# Nanobody mutations against a bacterial NifU C-terminal domain

Target, a bacterial NIF system FeS cluster assembly NifU C-terminal domain-containing protein: MSLLDQVEAALDTIRPYLLTDGGNVSVEEITPENVVKLKLLGACGSCPMSIMTLKAGIEEAIKKAVPEITGVEAVNLTDIDDPNAVLPENLR

Starting nanobody (VHH): EVQLVESGGGLVQTGDSLRLSCAASGSSSRILEMAWFRQAPGKQRELVARVLFVGSTGYADFAKVRFTISRDTAKQTVYLQMSSLRPEDTAVYYCAVTILRGDYWGQGTQVTVSS

Predicted starting complex, target first:
């Protein structure tokens, strides 16, 4: 299986958590440094705290299944200059 | 909308154990994270432990040895097993749940540890 095919198989274990709520993910690219760039689709962009949790879970699942992957990034969040750089100042 | 019901708090003595429970209901959304936080009087609310939907757990440094988080996915329930309790563990313990659309919090359960 290609590196991309292995990453997609890992994502398929996660997609049920997204599809129920109208969200999904797609692989935008895998960089030469083996960083997976994801695009969050549908409802996935609606809550910054959920996005952080989701990214952490996705990264763990991918790295476990595909040890060659060094990191995971959500590319459509890089346009939000501080989605969680200014964490919700209170924890609510 | 998710509703959270915490239980298991109470008054105990130094060295005792307690098991907190938090049951989530009211939504078909799949849960991304379940967590326990605590807040002592005059202090900021702080994370105790969390469990992600992929099964991995995380702990604050003070909790790593003495506390264990676990979940029952079928019951949508998270537990916090607290052992070797100390007076400084006295706090209101809150359950928190994250779904794709947001975070939800319980009302809190008081844990008081006397010397």
């Amino acid at each position: 299986m290609s590196l991309l095919d292995q990453v997609e198989a890992a994502l398929d274990t996660i997609r049920p958590y997204l599809l129920t709520d109208g969200g999904n993910v797609s692989v935008e690219e895998i960089t030469p440094e083996n960083v997976v760039k994801l695009k969050l689709l549908g409802a996935c962009g609606s809550c910054p705290m959920s996005i952080m949790t989701l990214k952490a879970g996705i990264e763990e699942a991918i790295k476990k299944a595909v040890p060659e992957i060094t990191g995971v990034e959500a590319v459509n969040l890089t346009d939000i200059d501080d989605p969680n750089a200014v964490l919700p100042e209170n924890l609510r | 909308e998710v509703q959270l019901v915490e239980s298991g708090g109470g008054l105990v003595q130094t060295g005792d154990s307690l098991r907190l429970s938090c049951a989530a209901s009211g939504s078909s959304s799949r849960i991304l994270e379940m967590a326990w936080f605590r807040q002592a009087p005059g202090k900021q609310r702080e994370l105790v432990a969390r469990v992600l939907f992929v099964g991995s757990t995380g702990y604050a440094d003070f909790a790593k040895v003495r506390f264990t988080i676990s979940r029952d996915t079928a019951k949508q329930t998270v537990y916090l097993q607290m052992s070797s309790l100390r007076p400084e563990d006295t706090a209101v313990y809150y359950c928190a749940v994250t779904i794709l659309r947001g975070d939800y919090w319980g009302q809190g359960t008081q844990v008081t540890v006397s010397s």

The site spans the target's largely helical stretches from Ile14 to Asp21 and from Ala43 to Ala61, including loop residue Cys47, along with Gly23 on a strand. No experiment stands behind these structures or outcomes; all are predictions.

Numbering is sequential along each chain and follows no antibody scheme. Mutations are always in the binder, and each design is compared with the incumbent, the best so far. The first incumbent is the starting nanobody, which cannot be placed reliably on the target.

## Across the CDR loops

On this prediction, arginine 30 to tyrosine in CDR1, with leucine 52 to valine and phenylalanine 53 to tryptophan in CDR2, would make binding weaker. Placement stays uncertain, so no contacts explain the loss.

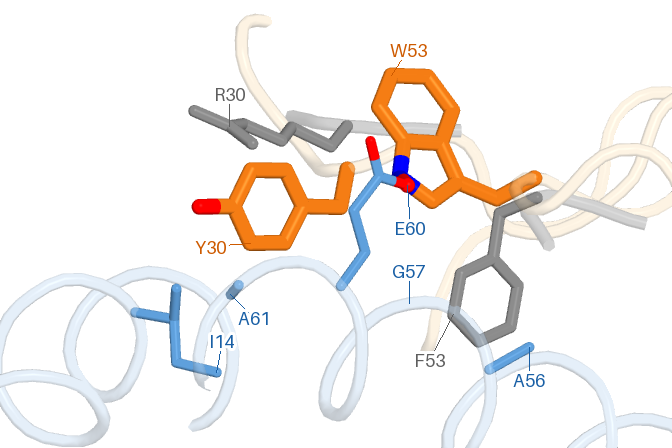
Tyr30 and Trp53 near target Ile14, Gly57 and Glu60, with the old binder laid onto the new pose; old side chains are gray, new ones orange and target residues blue. In every panel, a dashed line is a polar contact in that particular model; only those that persist from model to model count as bonds in the text.

Serine 28 to glutamine, phenylalanine 53 to threonine and aspartate 103 to isoleucine, one mutation per loop, probably give a worse binder. An aromatic ring and a charge disappear, and the pose remains unresolved.

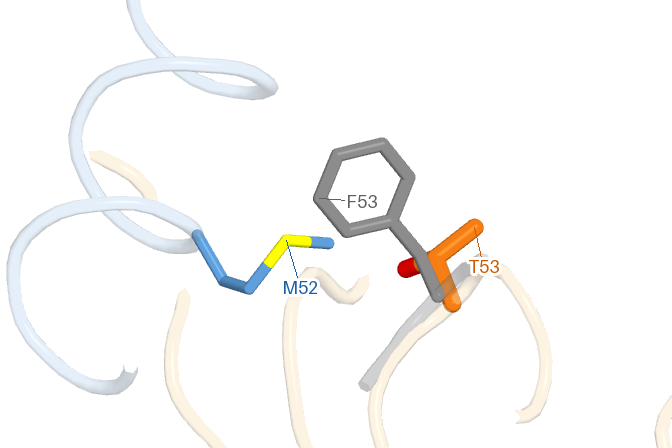
Phenylalanine 53 to threonine near target Met52, with the old binder laid onto the new pose.

For binding to the target, glutamate 33 to leucine in CDR1, with threonine 98 to isoleucine and aspartate 103 to alanine in CDR3, is predicted to be harmful. Making these positions nonpolar does not settle the binder on a site.

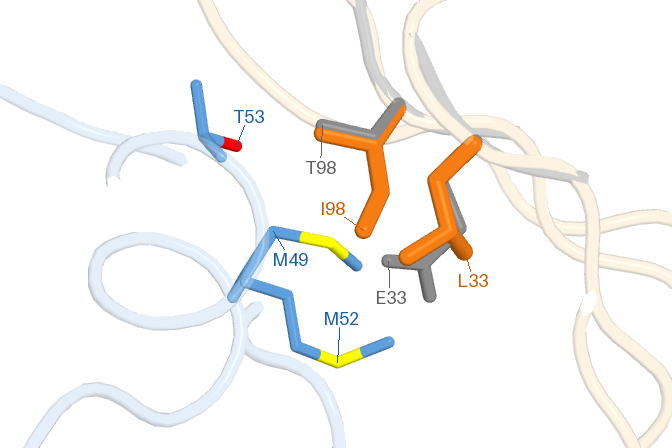
Leu33 and Ile98 near target Met49, Met52 and Thr53, with the old binder laid onto the new pose.

Introduced into this binder, serine 29 to tyrosine is a predicted setback. The added CDR1 ring finds no dependable partner.

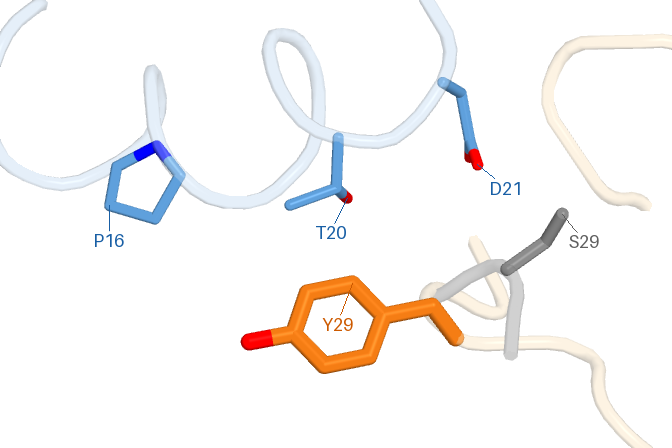
Serine 29 to tyrosine near target Pro16, Thr20 and Asp21.

With serine 28 to threonine and leucine 52 to threonine, the binder is expected to bind less tightly. Both positions become beta-branched, but there is no trustworthy interface to interpret.

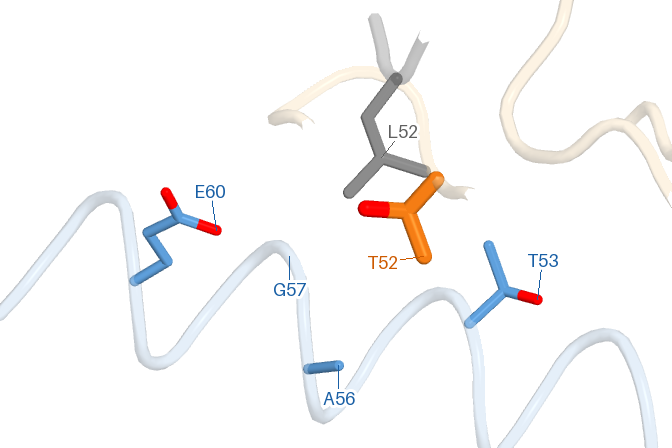
Leucine 52 to threonine near target Thr53, Ala56, Gly57 and Glu60.

On this prediction, leucine 32 to isoleucine in CDR1 and leucine 100 to valine in CDR3 would weaken binding. These conservative swaps also leave the orientation undefined.

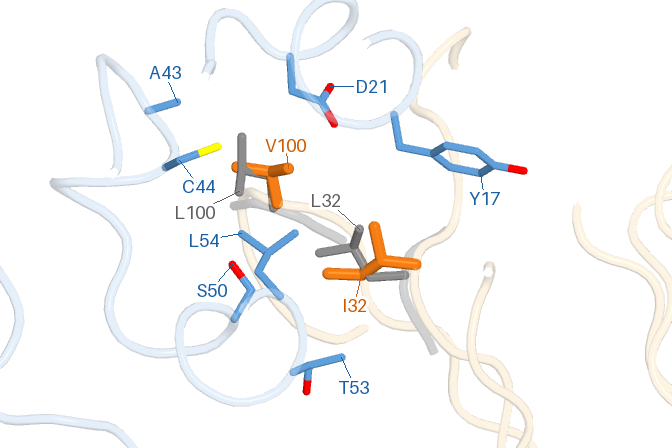
Ile32 and Val100 near target Tyr17, Asp21, Cys44, Ser50 and Leu54.

Serine 29 to tyrosine with phenylalanine 53 to tyrosine probably makes a worse binder. Neither tyrosine has reliable contacts, and the starting sequence remains the incumbent.

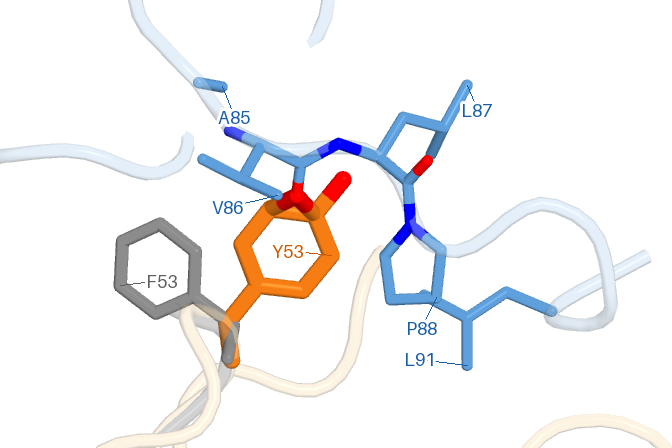
Phenylalanine 53 to tyrosine near target Val86, Leu87 and Pro88, with the old binder laid onto the new pose.

## CDR1 and CDR3

For binding, serine 29 to tyrosine, arginine 30 to tryptophan and threonine 98 to isoleucine are together predicted to be highly beneficial. A credible pose appears. Trp30 lies against target Ile14, Tyr17, Leu18 and Leu54, and its backbone hydrogen-bonds to Asp21. Ile98 rests on target Ser50, while Tyr29 only grazes Asp21.

A broad indole suits that hydrophobic patch better than a charged arginine, making Trp30 a plausible anchor, although no design isolates it. All three mutations enter the incumbent.

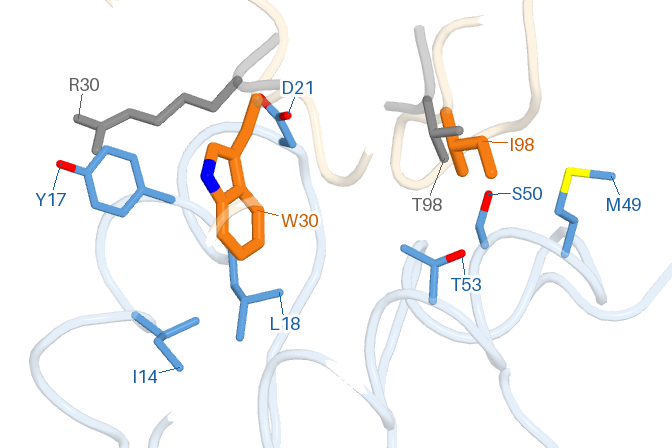
Trp30 and Ile98 with target Ile14, Tyr17, Leu18, Asp21 and Ser50.

Introduced into this incumbent, leucine 100 to methionine is a predicted setback. Methionine keeps leucine's contacts with target Leu18, Asp21 and Cys44 and adds Leu54, but of the backbone hydrogen bonds to Ser46 and Ser50, only the latter survives. Leucine's branched shape may seat CDR3 better, so it stays.

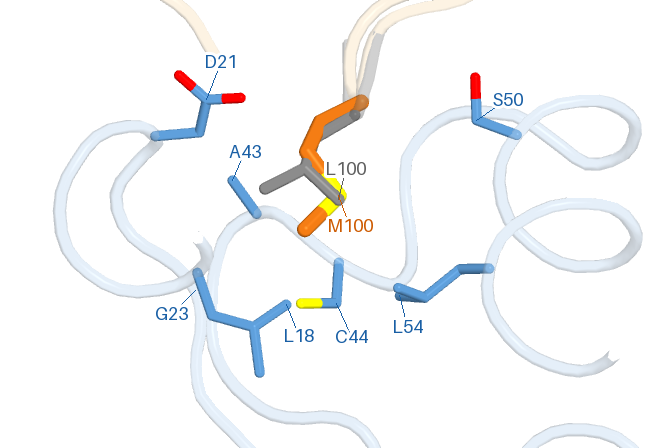
Leucine 100 to methionine among target Leu18, Asp21, Cys44, Ser50 and Leu54.

## CDR2 and the loops beside it

With phenylalanine 53 to tryptophan and aspartate 103 to valine, the binder is expected to bind more tightly. Phe53 meets target Ile14 and Gly57; Trp53 covers Leu54, Gly57 and Ile58, where glycine's lack of a side chain may accommodate the larger ring. Val103 reaches target Met49, whereas aspartate has no lasting partner.

Either nonpolar gain could be responsible, and both are carried forward. Trp53 also features in the unsuccessful first design, so its value may depend on its surroundings.

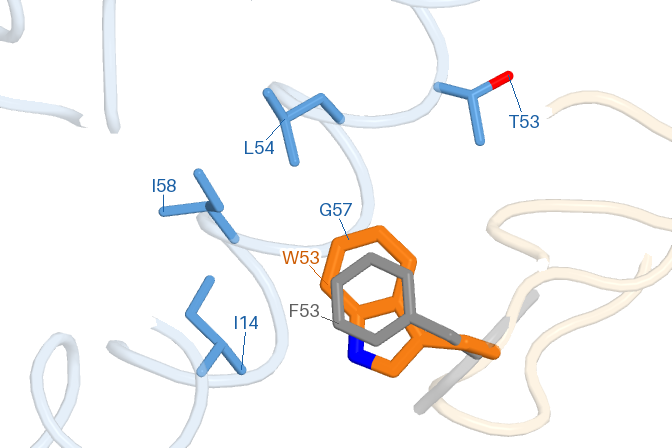
Phenylalanine 53 to tryptophan beside target Ile14, Leu54, Gly57 and Ile58.

On this prediction, leucine 32 to methionine, leucine 52 to phenylalanine and glycine 102 to threonine would make binding much weaker. In the incumbent, Leu32 contacts target Ser50 and Leu54, Leu52 meets Ala56, and Gly102 skims Cys47 and Ser50. The mutant has no reliable placement, perhaps through crowding, though the culprit is unclear.

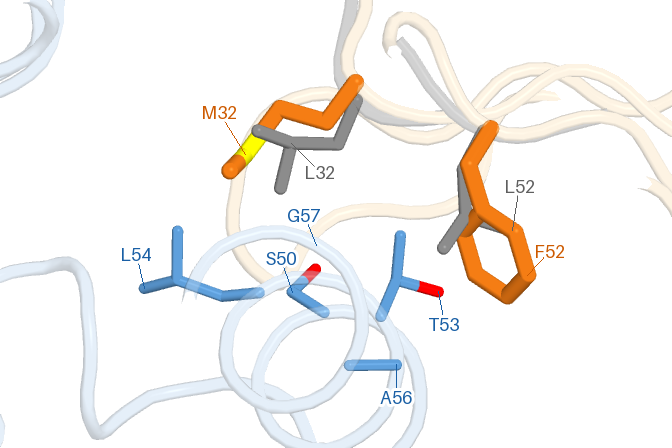
Met32 and Phe52 near target Ser50, Leu54 and Ala56, with the variant laid onto the earlier design's pose.

Arginine 50 to isoleucine in CDR2 with leucine 100 to tyrosine probably gives a far worse binder. Arg50 only brushes target Thr53, but Leu100 now nestles among Leu18, Asp21, Ala43, Cys44 and Leu54. The pose becomes uncertain. Tyrosine may be too bulky for that recess, although losing the arginine could also matter.

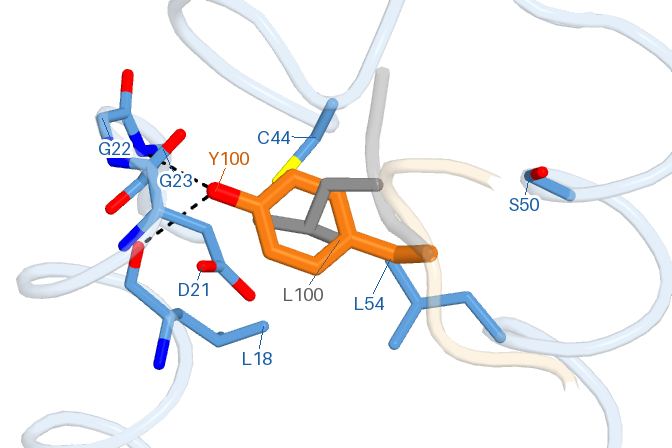
Leucine 100 to tyrosine near target Leu18, Asp21, Cys44 and Leu54.

For binding, leucine 52 to lysine is predicted to be very harmful. This mutation alone costs the binder its defined pose. Leucine sits against target Ala56, whose methyl group offers nothing to a charge, so a compact nonpolar side chain seems preferable.

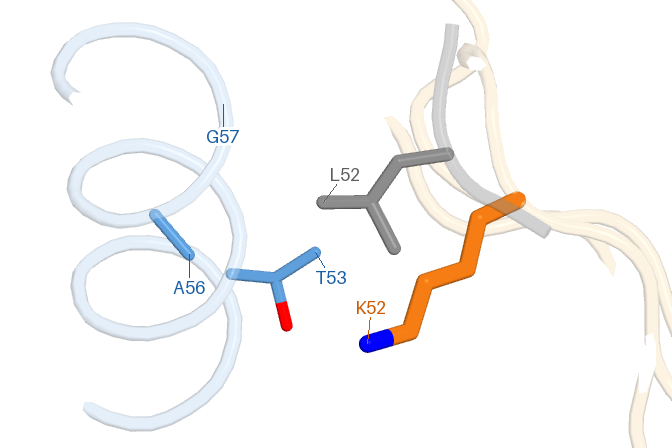
Leucine 52 to lysine near target Thr53, Ala56 and Gly57.

Introduced together, arginine 50 to tyrosine and isoleucine 99 to serine are a large predicted setback. Tyr50 loses arginine's light contact with target Thr53, while Ser99 keeps the backbone hydrogen bond to Ser50. Binder Leu32 gains Thr53, but Leu100 loses its own bond to Ser50, and both Leu100 and Arg101 lose their packing against Ala43. Ile99 or Arg50 may therefore help hold CDR3 in shape.

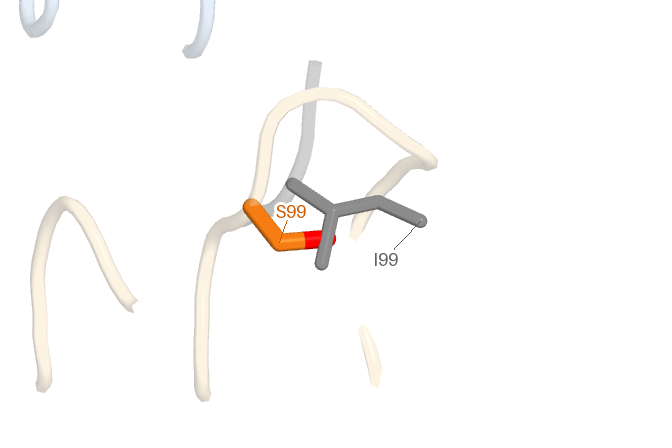
Isoleucine 99 to serine, with no target residue near enough to draw.

With arginine 50 to aspartate, leucine 52 to lysine and isoleucine 98 to valine, the binder is expected to bind far less tightly. Contacts with target Thr53, Ala56, Met49 and Ser50 give way to an unresolved pose. Lys52 is damaging alone, so this says little about the other two.

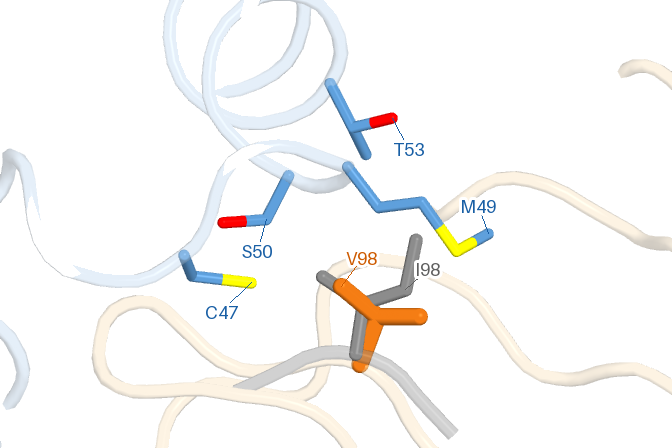
Isoleucine 98 to valine near target Cys47, Met49, Ser50 and Thr53.

## Position 33 and CDR3

On this prediction, glutamate 33 to serine would make binding stronger. Glutamate lies against target Thr53 and hydrogen-bonds to it, while serine hardly reaches it. Binder Ile98 now contacts Thr53, and Val54 leaves target Gly57. Avoiding a partly buried charge and making room for Ile98 may outweigh the lost bond. Ser33 joins the incumbent.

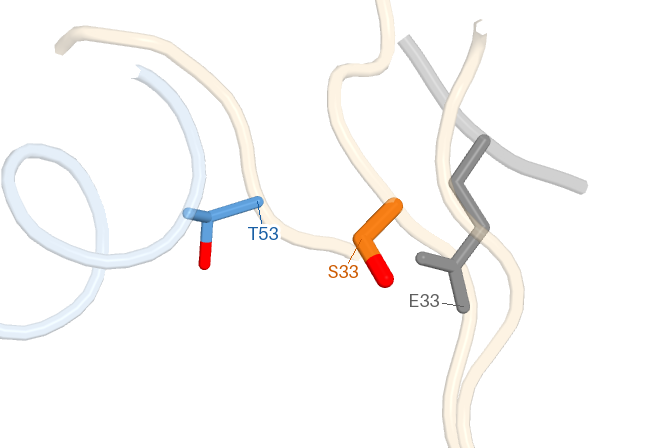
Glutamate 33 to serine beside target Thr53.

Arginine 101 to tyrosine probably yields a much worse binder. Arginine lightly touches target Asp21, Ala43, Ser46, Cys47 and Ser50; tyrosine presses on Asp21 and Ala43 only. Losing positive charge near Asp21 could matter, but no salt bridge is modelled, and the contacts do not explain so large a drop.

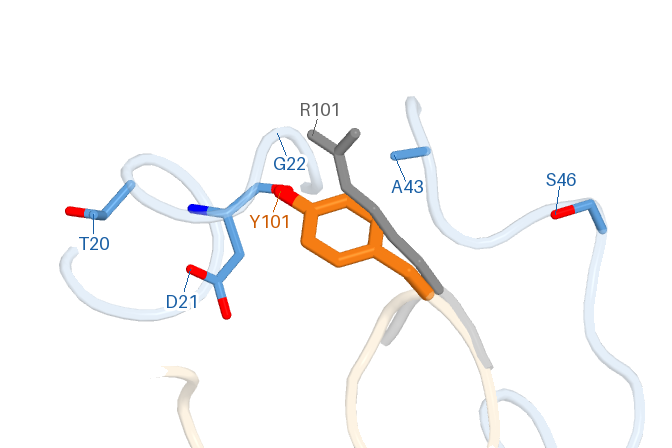
Arginine 101 to tyrosine near target Asp21, Ala43 and Ser46.

For binding, glycine 102 to valine is predicted to be severely harmful. Glycine passes close to target Cys47 and Ser50, and with valine the placement is no longer credible. There may be no room for a side chain, or the loop may need glycine's backbone freedom.

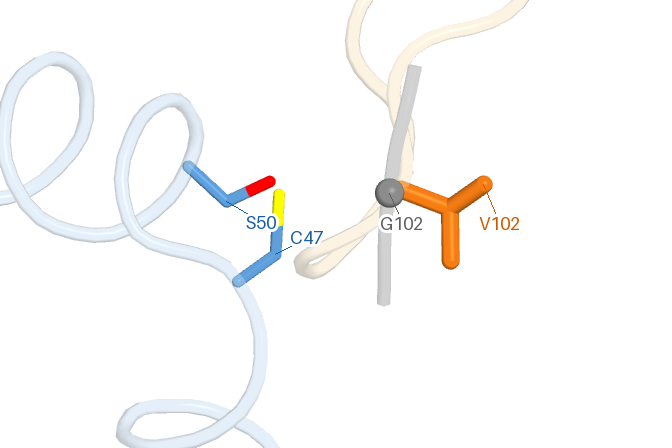
Glycine 102 to valine near target Cys47 and Ser50, with the variant laid onto the earlier design's pose.

Introduced into this binder, tyrosine 59 to phenylalanine in CDR2, isoleucine 98 to tryptophan and glycine 102 to arginine are a major predicted setback. Tyr59 has no persistent contact, whereas Ile98 fits against target Met49, Ser50 and Thr53. The pose is lost again, consistent with the other Gly102 replacements, although Trp98 could also crowd the helix.

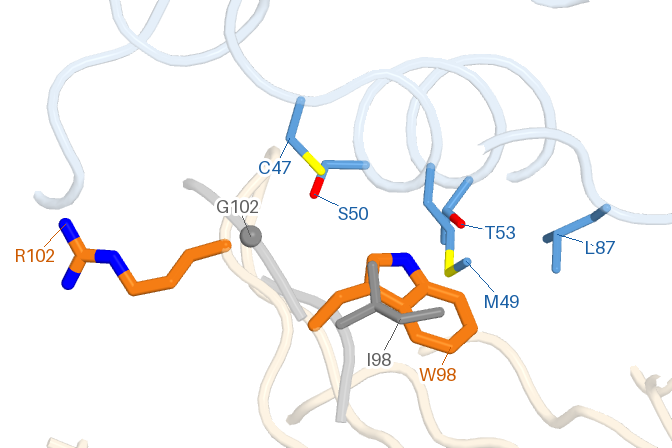
Trp98 and Arg102 near target Cys47, Met49, Ser50 and Thr53, with the variant laid onto the earlier design's pose.

## The whole interface

The best design carries Tyr29, Trp30, Ser33, Trp53, Ile98 and Val103. It has a confidently modelled interface and is predicted to bind far better than the start.

Final sequence: EVQLVESGGGLVQTGDSLRLSCAASGSSYWILSMAWFRQAPGKQRELVARVLWVGSTGYADFAKVRFTISRDTAKQTVYLQMSSLRPEDTAVYYCAVIILRGVYWGQGTQVTVSS

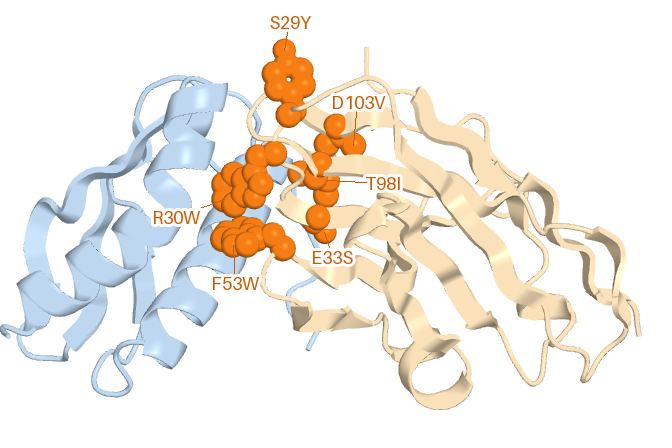
The final complex, with the target pale blue, the binder pale orange and side chains that differ from the start as orange spheres.

The predictions favor broad aromatics on the target's hydrophobic face: binder Trp30 over Ile14, Tyr17, Leu18 and Leu54, and Trp53 over Ile14, Leu54, Gly57 and Ile58. Aliphatic side chains fill in around them, with Leu32 on target Thr53 and Leu54, Leu52 on Ala56, and Leu100 by Leu18, Asp21 and Cys44. Binder Ile98, Val103 and framework Phe37 gather around target Met49, while Val54 and Ser56 meet Glu60.

The modelled hydrogen bonds use the binder's backbone, from Trp30 to target Asp21 and from Ile99 and Leu100 to Ser50. The predictions also favor a small, uncharged residue at 33 and keeping Arg101 and Gly102. They argue against lysine at 52, methionine at 100 and added bulk at 102 and, less certainly, against large rings at 98 or 100 and replacing Arg50 or Ile99.